Designing a nanobody against a B30.2/SPRY domain protein

The target, a B30.2/SPRY domain-containing protein from Streblomastix strix, perhaps one domain of it: MKPKLPLNSPIALINQDPSDIEIIDMDGYKKKIIKKLYKWNTISLSQVLEDGIWEMESEFANDKHAAIGIVRDSHNLVVGKAAIESPNDQHTAILYNQSWGSGYVHCKGNNTPGKTGFKGNQKVKQQFDQGKGTLIFFIDGIQQPVYITGIKEKVRFIVSWYYANQSCIIHSLKKLAEPTTSHVANEVAVQW

The starting binder, a nanobody of 124 residues: QVQLQESGGGLVQAGDSLRLSCAASGRILLILYMGWFRQAPGKEREFVAGIVLFDGISHYADFVKGRFTISRDNVKNTVYLQMNSLKPEDTAVYYCAATKSDLNTRNEGAYDYWGQGTQVTVSS

The predicted pose of the binder on its target:
């Protein structure tokens, strides 16, 4: 018997700086996050990823610097700092967009070259699998070859950015019954 | 966490051109803006030119008057200052600087990281 289709989980964000981040509810229970100021900011979803398979799909409005990824649940993100900025950098992993890091993957202070960074209006997806200890990224449905492995602790999904007038739509947050990931050519595992 | 290394300085004649280079290394993905400053003996360090790394928008001090062009190569993490029609008054140590912000970038106090400087000497 096949499992039921996954239901959307509530999308809730921890907004530590309301002057910089505005959150708007959208039809279908999506969230739109609007970056207001020219300053570094890293914001997380409140959902703790501690079991199962979790997937977030997002879309940025333009090509200004942006990244998606995870933070260690036990770390409180420092207001006004990027995910790759101390002390956040030792507790995060992210996929950079094209303009910021050309699709590199940061993990706990180290960068690994990727294939291509995401751009505005692309669907960007990340899938955390607690059983496998992996974080895997997709751009417009295409699985990216660089991924994070060895994740054995609770994490939360994050967005990191700088520029005013960028926005991010979080289309969905889902707990999946089974992974949709596969082995891809030239894959590179980055140890958490 | 960011290291900046200038090169390309030297001794030239008035009217000559030079191209300065600034290679960035380390945690460069925090850098949003890079600029060039200069300091002649006995004078304060002054803004010359700067560039937004994301989109290439550039800014120039008034004394440049179209003689200098700033550019960037994000693959090589290098910023260039092409200096044309050099004058003796352009003689100075030229410093590369980088900042995690794109606010107040004409002020040297806005910059988090500095190179060691490269001497440019323009003889008459």
């Amino acid at each position: 018997m096949k499992p039921k289709l996954p239901l959307n989980s509530p999308i809730a964000l921890i907004n530590q700086d309301p002057s910089d981040i505005e959150i708007i509810d959208m039809d279908g229970y999506k969230k739109k996050i609007i970056k207001k100021l020219y300053k570094w900011n890293t914001i997380s979803l409140s959902q703790v990823l501690e079991d199962g398979i979790w997937e977030m799909e997002s879309e940025f409005a333009n090509d200004k610097h942006a990244a998606i990824g995870i933070v260690r649940d036990s770390h409180n993100l420092v207001v006004g700092k990027a995910a790759i900025e101390s002390p956040n950098d030792q507790h995060t992993a992210i996929l950079y967009n094209q303009s910021w890091g050309s699709g590199y993957v940061h993990c706990k202070g180290n960068n690994t070259p990727g294939k291509t960074g995401f751009k505005g209006n692309q669907k960007v997806k990340q899938q955390f699998d607690q059983g496998k200890g992996t974080l895997i990224f997709f751009i417009d449905g295409i699985q990216q070859p660089v991924y994070i492995t060895g994740i054995k602790e609770k994490v939360r999904f994050i967005v990191s950015w700088y520029y005013a007038n960028q926005s991010c739509i979080i289309h969905s947050l889902k707990k999946l019954a089974e992974p949709t990931t596969s082995h891809v050519a030239n894959e590179v595992a980055v140890q958490w | 966490q960011v290291q900046l290394q200038e090169s390309g300085g030297g001794l030239v004649q008035a009217g000559d051109s030079l191209r300065l280079s600034c290679a960035a290394s380390g945690r460069i993905l925090l850098i949003l803006y890079m600029g060039w400053f200069r300091q002649a003996p006995g004078k304060e360090r002054e803004f010359v030119a700067g560039i937004v790394l994301f989109d290439g928008i550039s800014h120039y001090a008034d004394f440049v008057k179209g003689r200098f062009t700033i550019s960037r190569d994000n693959v090589k993490n290098t910023v260039y200052l092409q200096m044309n029609s050099l004058k003796p008054e352009d003689t100075a140590v030229y410093y590369c600087a980088a900042t995690k912000s794109d606010l107040n970038t004409r002020n040297e106090g806005a910059y988090d990281y500095w190179g060691q400087g490269t001497q440019v000497t323009v003889s008459s």

The site is rich in aromatic residues. The binder's CDR1 loop lies across target W40, I84, E85, D89, Y96 and W100, its CDR2 loop meets D63, H65 and S99, and its CDR3 loop reaches W40, E85 and Y162. Residues are numbered sequentially along each chain, not by an antibody scheme. All structures and effects on binding here are computed, so they are reasonable guesses rather than measurements.

Round 1. I57E puts a negative charge in CDR2, where binder I57 has no lasting contact with the target. The predicted change in binding is essentially none, so the starting design stays. E57 finds no partner either, which probably explains the tolerance. Elsewhere, binder R27 loses a hydrogen bond to the backbone of target I84, at no evident cost.

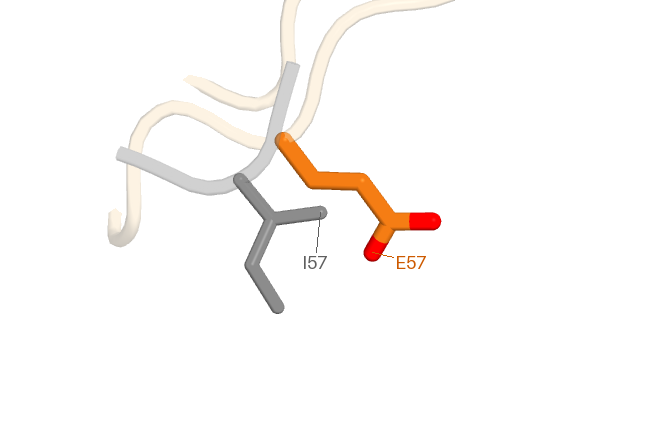
I57E, with no target residue near enough to draw; close-ups show the old side chain in gray, the new in orange and target residues in blue. The close-ups each come from a single predicted structure, whose polar contacts are dashed; the discussion ignores those that don't recur across predictions.

Round 2. R27S and L29K both alter CDR1. R27 forms a salt bridge with target D89 and touches I84 and G109, while L29 rests against target Y96, W100 and G101. For this pair, predicted binding is lower, and both are dropped. S27 loses touch with the target. K29 keeps a backbone hydrogen bond to W100 and extends to Y104 and N111. The cost could come from the lost arginine contacts, from a charge placed among aromatic rings, or both.

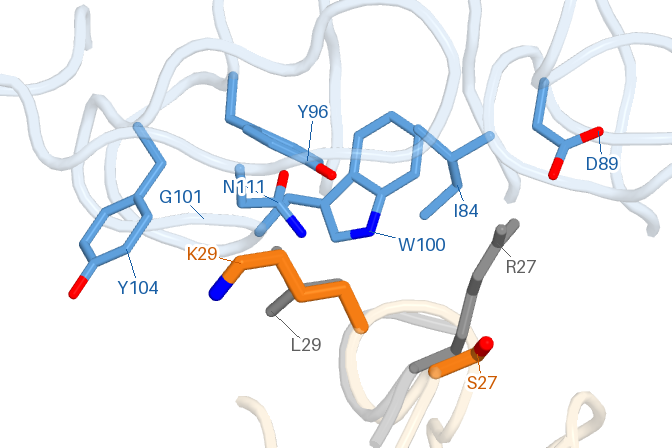
R27S and L29K, with target I84, D89, Y96, W100, Y104 and N111.

Round 3. L30Y and F54N replace a CDR1 leucine lying against target I84 and E85 and a CDR2 phenylalanine lying against D63, H65 and S99. If tested, this variant is expected to fall far behind the best design so far. It has no reliable placement on the target, so no new contacts can be read. Tyrosine may be too bulky at 30, though F54N could contribute.

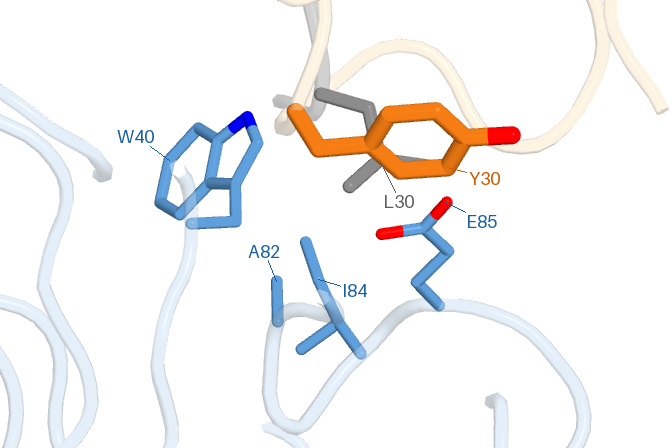
L30Y, with target W40, A82, I84 and E85.

Round 4. R27L removes the arginine that pairs with target D89, and L32M lengthens a CDR1 side chain that touches target W40 and Y162. The predicted change in binding is a decrease, so neither is kept. L27 only grazes I84, while M32 adds H65 and Y163 to its neighbours. The wider reach brings no net benefit, perhaps because leucine offers no polar replacement for the arginine's bonds, or because flexible methionine fits less well.

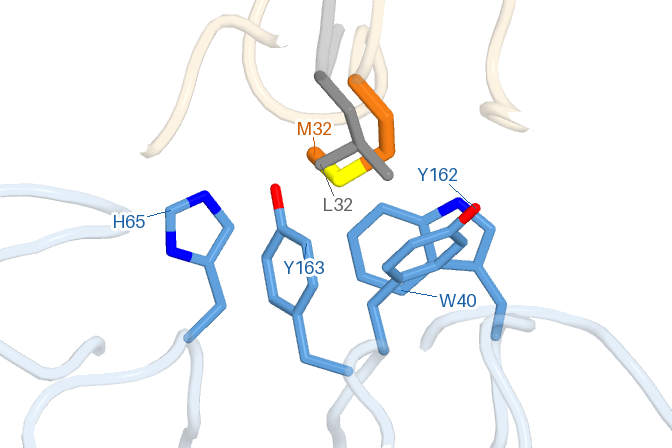
L32M, with target W40, H65, Y162 and Y163.

Round 5. L32Y, made alone, puts a ring where the leucine meets target W40 and Y162. For L32Y, predicted binding is much lower, and the substitution is discarded. The binder no longer settles into a dependable pose. Aromatic neighbours can seem to invite another ring, but this space probably cannot hold one.

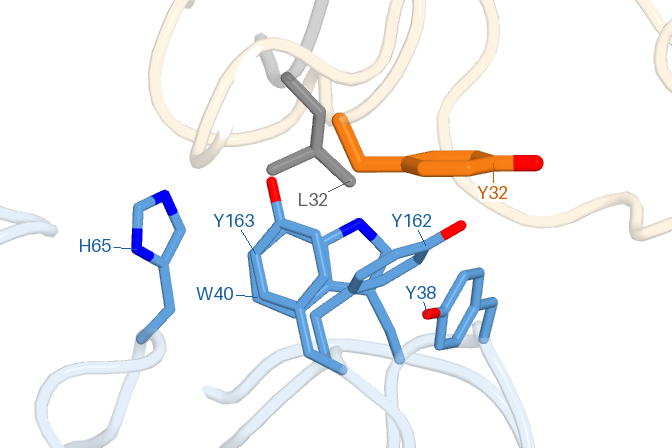
L32Y, with target Y38, W40, H65, Y162 and Y163.

Round 6. F54T exchanges the ring against target D63, H65 and S99 for a small polar side chain. If tested, it is expected to come out about level with the best design so far, which stays. T54 merely brushes H65 and Y163. The ring apparently contributes less than its contacts suggest, which casts more suspicion on L30Y in round 3.

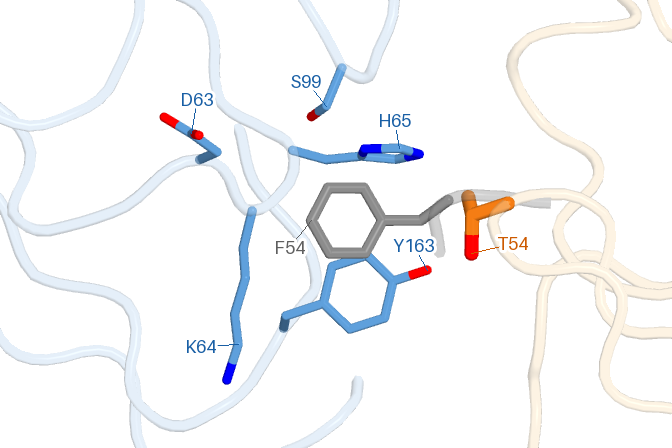
F54T, with target D63, K64, H65, S99 and Y163.

Round 7. S101G removes a CDR3 side chain that only grazes target Y162. The predicted change in binding is a decrease, and the serine stays. G101 makes a backbone hydrogen bond to Y162, but neighbouring binder D102 loses its hydrogen bonds to that residue. Glycine frees the backbone, so the serine may matter mainly for the shape of the loop.

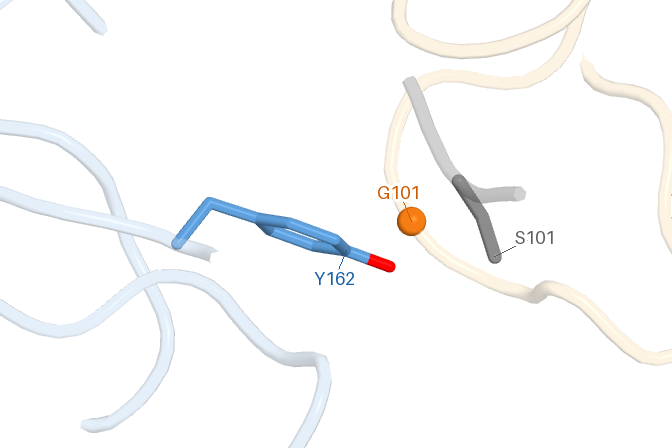
S101G, with target Y162.

Round 8. L29F and I31L change CDR1 together. L29 touches target Y96, W100 and G101, whereas I31 has no lasting target contact. For this pair, predicted binding is higher, and both are carried forward in the best design so far. F29 keeps the backbone hydrogen bond to W100 and lies against Y96, G101, Y104 and N111, while binder L30 gains contact with W40. K29 reached the same residues, so a flat, uncharged ring may simply suit them better. L31 stays off the target but could help shape the loop, and the two effects cannot be separated.

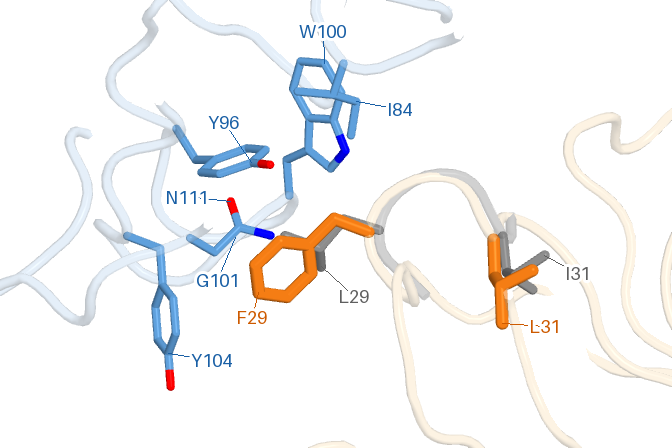
L29F and I31L, with target I84, Y96, W100, G101, Y104 and N111.

Round 9. L30P replaces the leucine that now touches target W40, I84 and E85. If tested, it is expected to land far behind the best design so far. P30 retains only W40, and contacts shift in CDR3, where binder L103 meets target Y38 and Y163. Proline probably reaches too short a distance and may also distort CDR1.

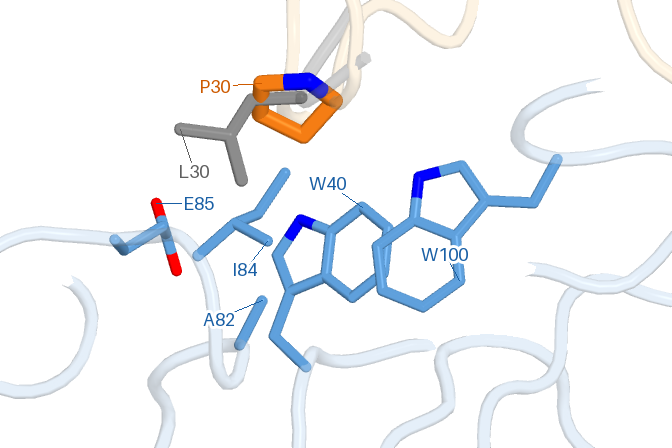
L30P, with target W40, A82, I84, E85 and W100.

Round 10. L32F changes the leucine against target W40 and Y162, and V52I enlarges a CDR2 residue with no lasting target contact. The predicted change in binding is a large decrease, and both are dropped. No trustworthy pose emerges. Since L32Y alone had a similar effect, crowding by the ring is the likelier cause, although V52I is untested alone.

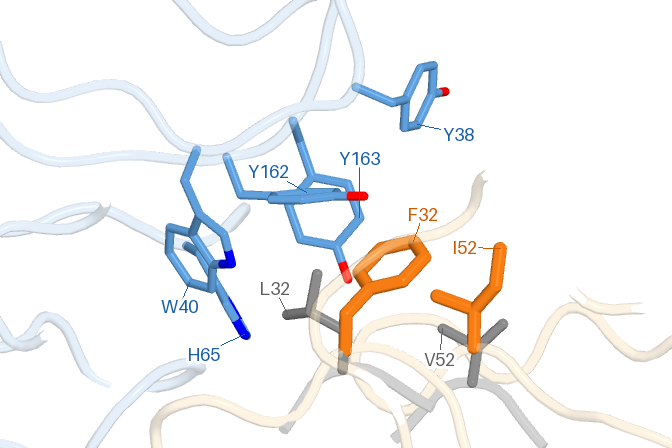
L32F, with target Y38, W40, H65, Y162 and Y163.

Round 11. L30F puts a ring in place of the leucine against target W40, I84 and E85. For L30F, predicted binding is much lower, so the leucine stays. F30 touches only I84, and binder D102 loses its backbone hydrogen bond to Y162. Together with the proline and tyrosine results, this suggests that shape matters at 30 and hydrophobicity alone is not enough.

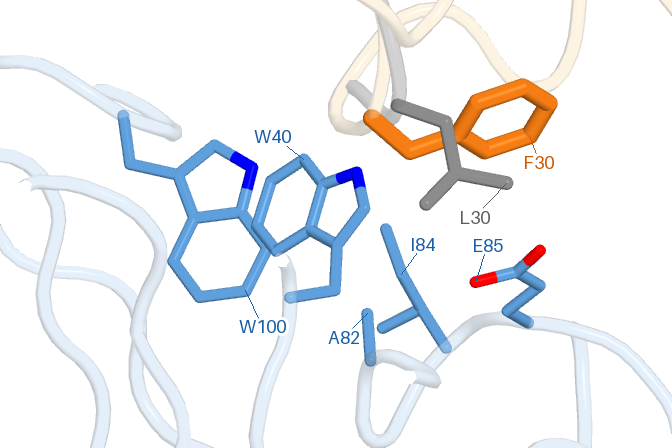
L30F, with target W40, A82, I84, E85 and W100.

Round 12. F29T shrinks the side chain lying against target Y96, G101, Y104 and N111. If tested, it is expected to trail the best design so far by a wide margin. T29 keeps the backbone bond to W100 and both touches and hydrogen-bonds to Y96, but gives up the rest, and binder L30 loses W40. A new hydrogen bond seems a poor trade for the ring's broad surface.

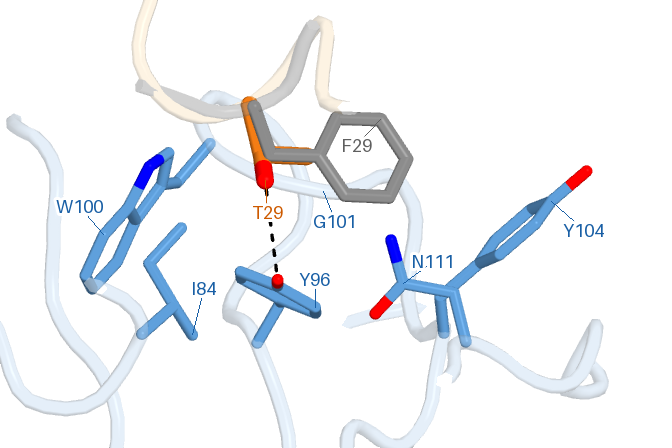
F29T, with target Y96, W100, G101, Y104 and N111.

Round 13. F29S removes the same ring, and K100M replaces a CDR3 lysine that forms a salt bridge with target E85 and a backbone hydrogen bond to W40. The predicted change in binding is a steep decrease, and neither is kept. The pose becomes too uncertain to interpret. Methionine cannot form the salt bridge, but losing the ring may be explanation enough.

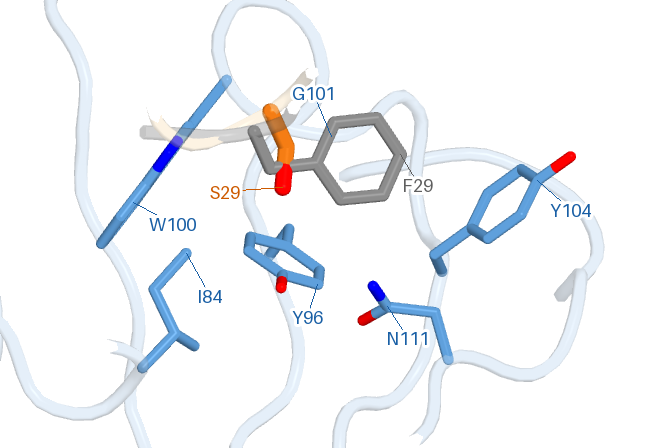
F29S, laid onto the earlier design's pose, with target Y96, W100, G101, Y104 and N111.

Round 14. F29V puts a small hydrophobic side chain in place of the ring against target Y96 and Y104. For F29V, predicted binding is far lower, and the phenylalanine stays. There is no dependable pose. Valine is shaped like threonine but lacks its hydroxyl, so their shared outcome points to short reach or early branching rather than polarity alone.

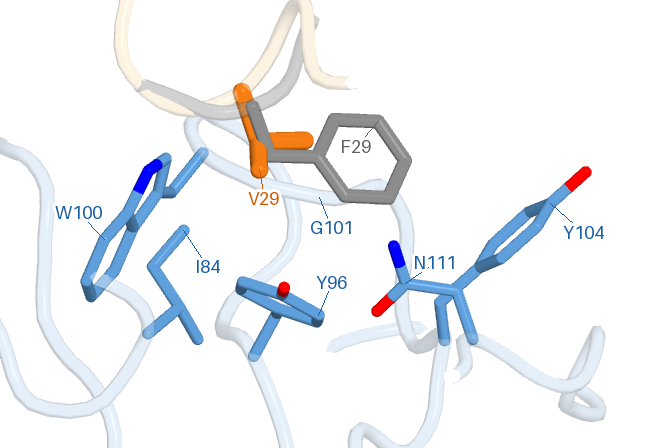
F29V, with target Y96, W100, G101, Y104 and N111.

Round 15. R27Y replaces the arginine, which now pairs with target D89 and hydrogen-bonds to the backbone of G109. If tested, it is expected to come out about level with the best design so far, which is retained. Y27 rests on I84 and hydrogen-bonds to its backbone. The salt bridge thus seems replaceable when the new side chain finds a hold of its own, as serine and leucine largely did not.

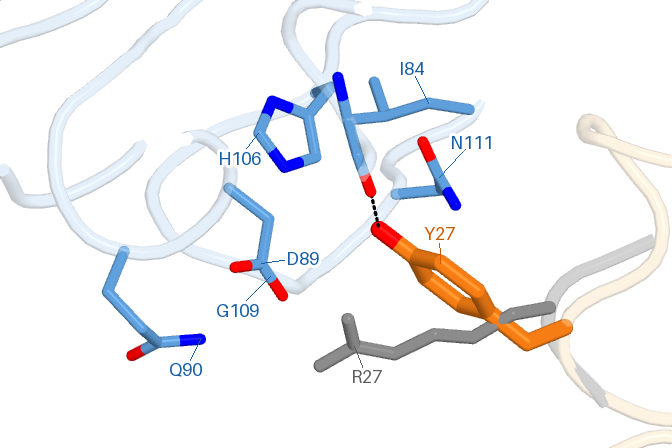
R27Y, with target I84, D89, Q90, H106, G109 and N111.

Round 16. F29L restores the original leucine in place of the ring against target Y96 and Y104, and F54A removes the ring against D63, K64, H65 and S99. The predicted change in binding is a large decrease, and both are dropped. No reliable pose is found. The starting design bound in the model with L29, and T54 was tolerated, so weakening both patches at once may be the problem, though alanine at 54 is untested alone.

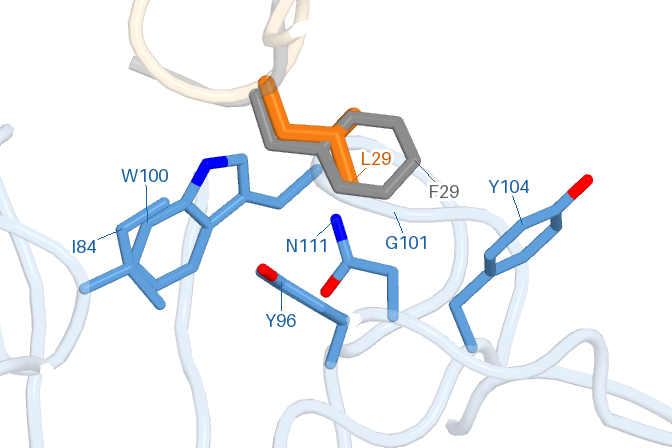
F29L, with target Y96, W100, G101, Y104 and N111.

Round 17. D102I replaces a CDR3 aspartate that touches target Y162 and hydrogen-bonds to it through both side chain and backbone. For D102I, predicted binding is higher, and the substitution is kept. I102 preserves the backbone bond and nestles against Y38, Y162 and Y163. Binder S101 now hydrogen-bonds to Y162, and binder L103 reaches Y38. These tyrosines probably suit a hydrophobic partner better than a charge that must shed water to approach them.

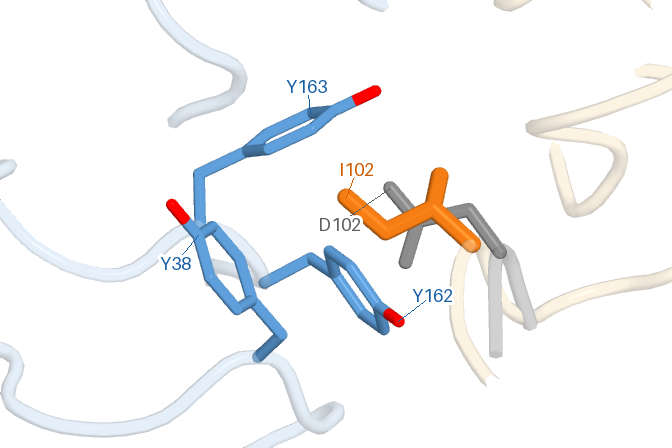
D102I, with target Y38, Y162 and Y163.

The best design overall carries L29F, I31L and D102I. It has a confidently modelled interface and is predicted to bind far better than the start.

Its sequence: QVQLQESGGGLVQAGDSLRLSCAASGRIFLLLYMGWFRQAPGKEREFVAGIVLFDGISHYADFVKGRFTISRDNVKNTVYLQMNSLKPEDTAVYYCAATKSILNTRNEGAYDYWGQGTQVTVSS

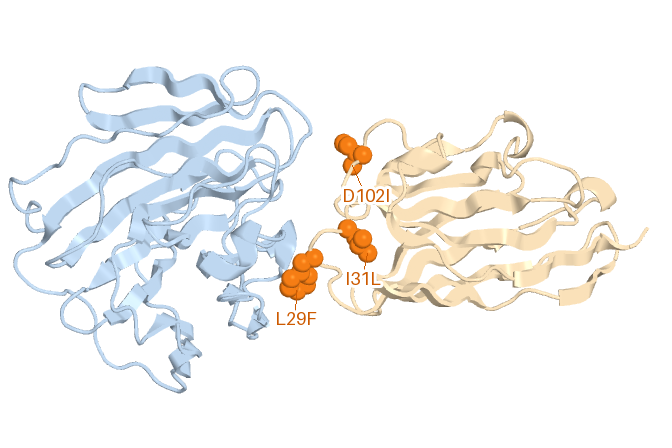
The final complex, with the target in pale blue, the binder in pale orange and the side chains that differ from the start as orange spheres.

The predictions favor a binder that covers the target's aromatic patches with closely fitting hydrophobic side chains. In CDR1, that means phenylalanine at 29 against target Y96 and Y104, carried with leucine at 31, and leucines at 30 and 32 on either side of the contact with W40. In CDR3, it means isoleucine at 102 against target Y38, Y162 and Y163, with serine kept at 101. Backbone hydrogen bonds to target W40, W100 and Y162 accompany this packing, as does binder K100's salt bridge to E85, whose own worth is never isolated.

There is more latitude at binder 27, where arginine or tyrosine serves, at 54, where threonine can replace phenylalanine, and at 57, off the interface. The predictions argue against small side chains at 29, rings at 30 or 32, proline at 30 and glycine at 101.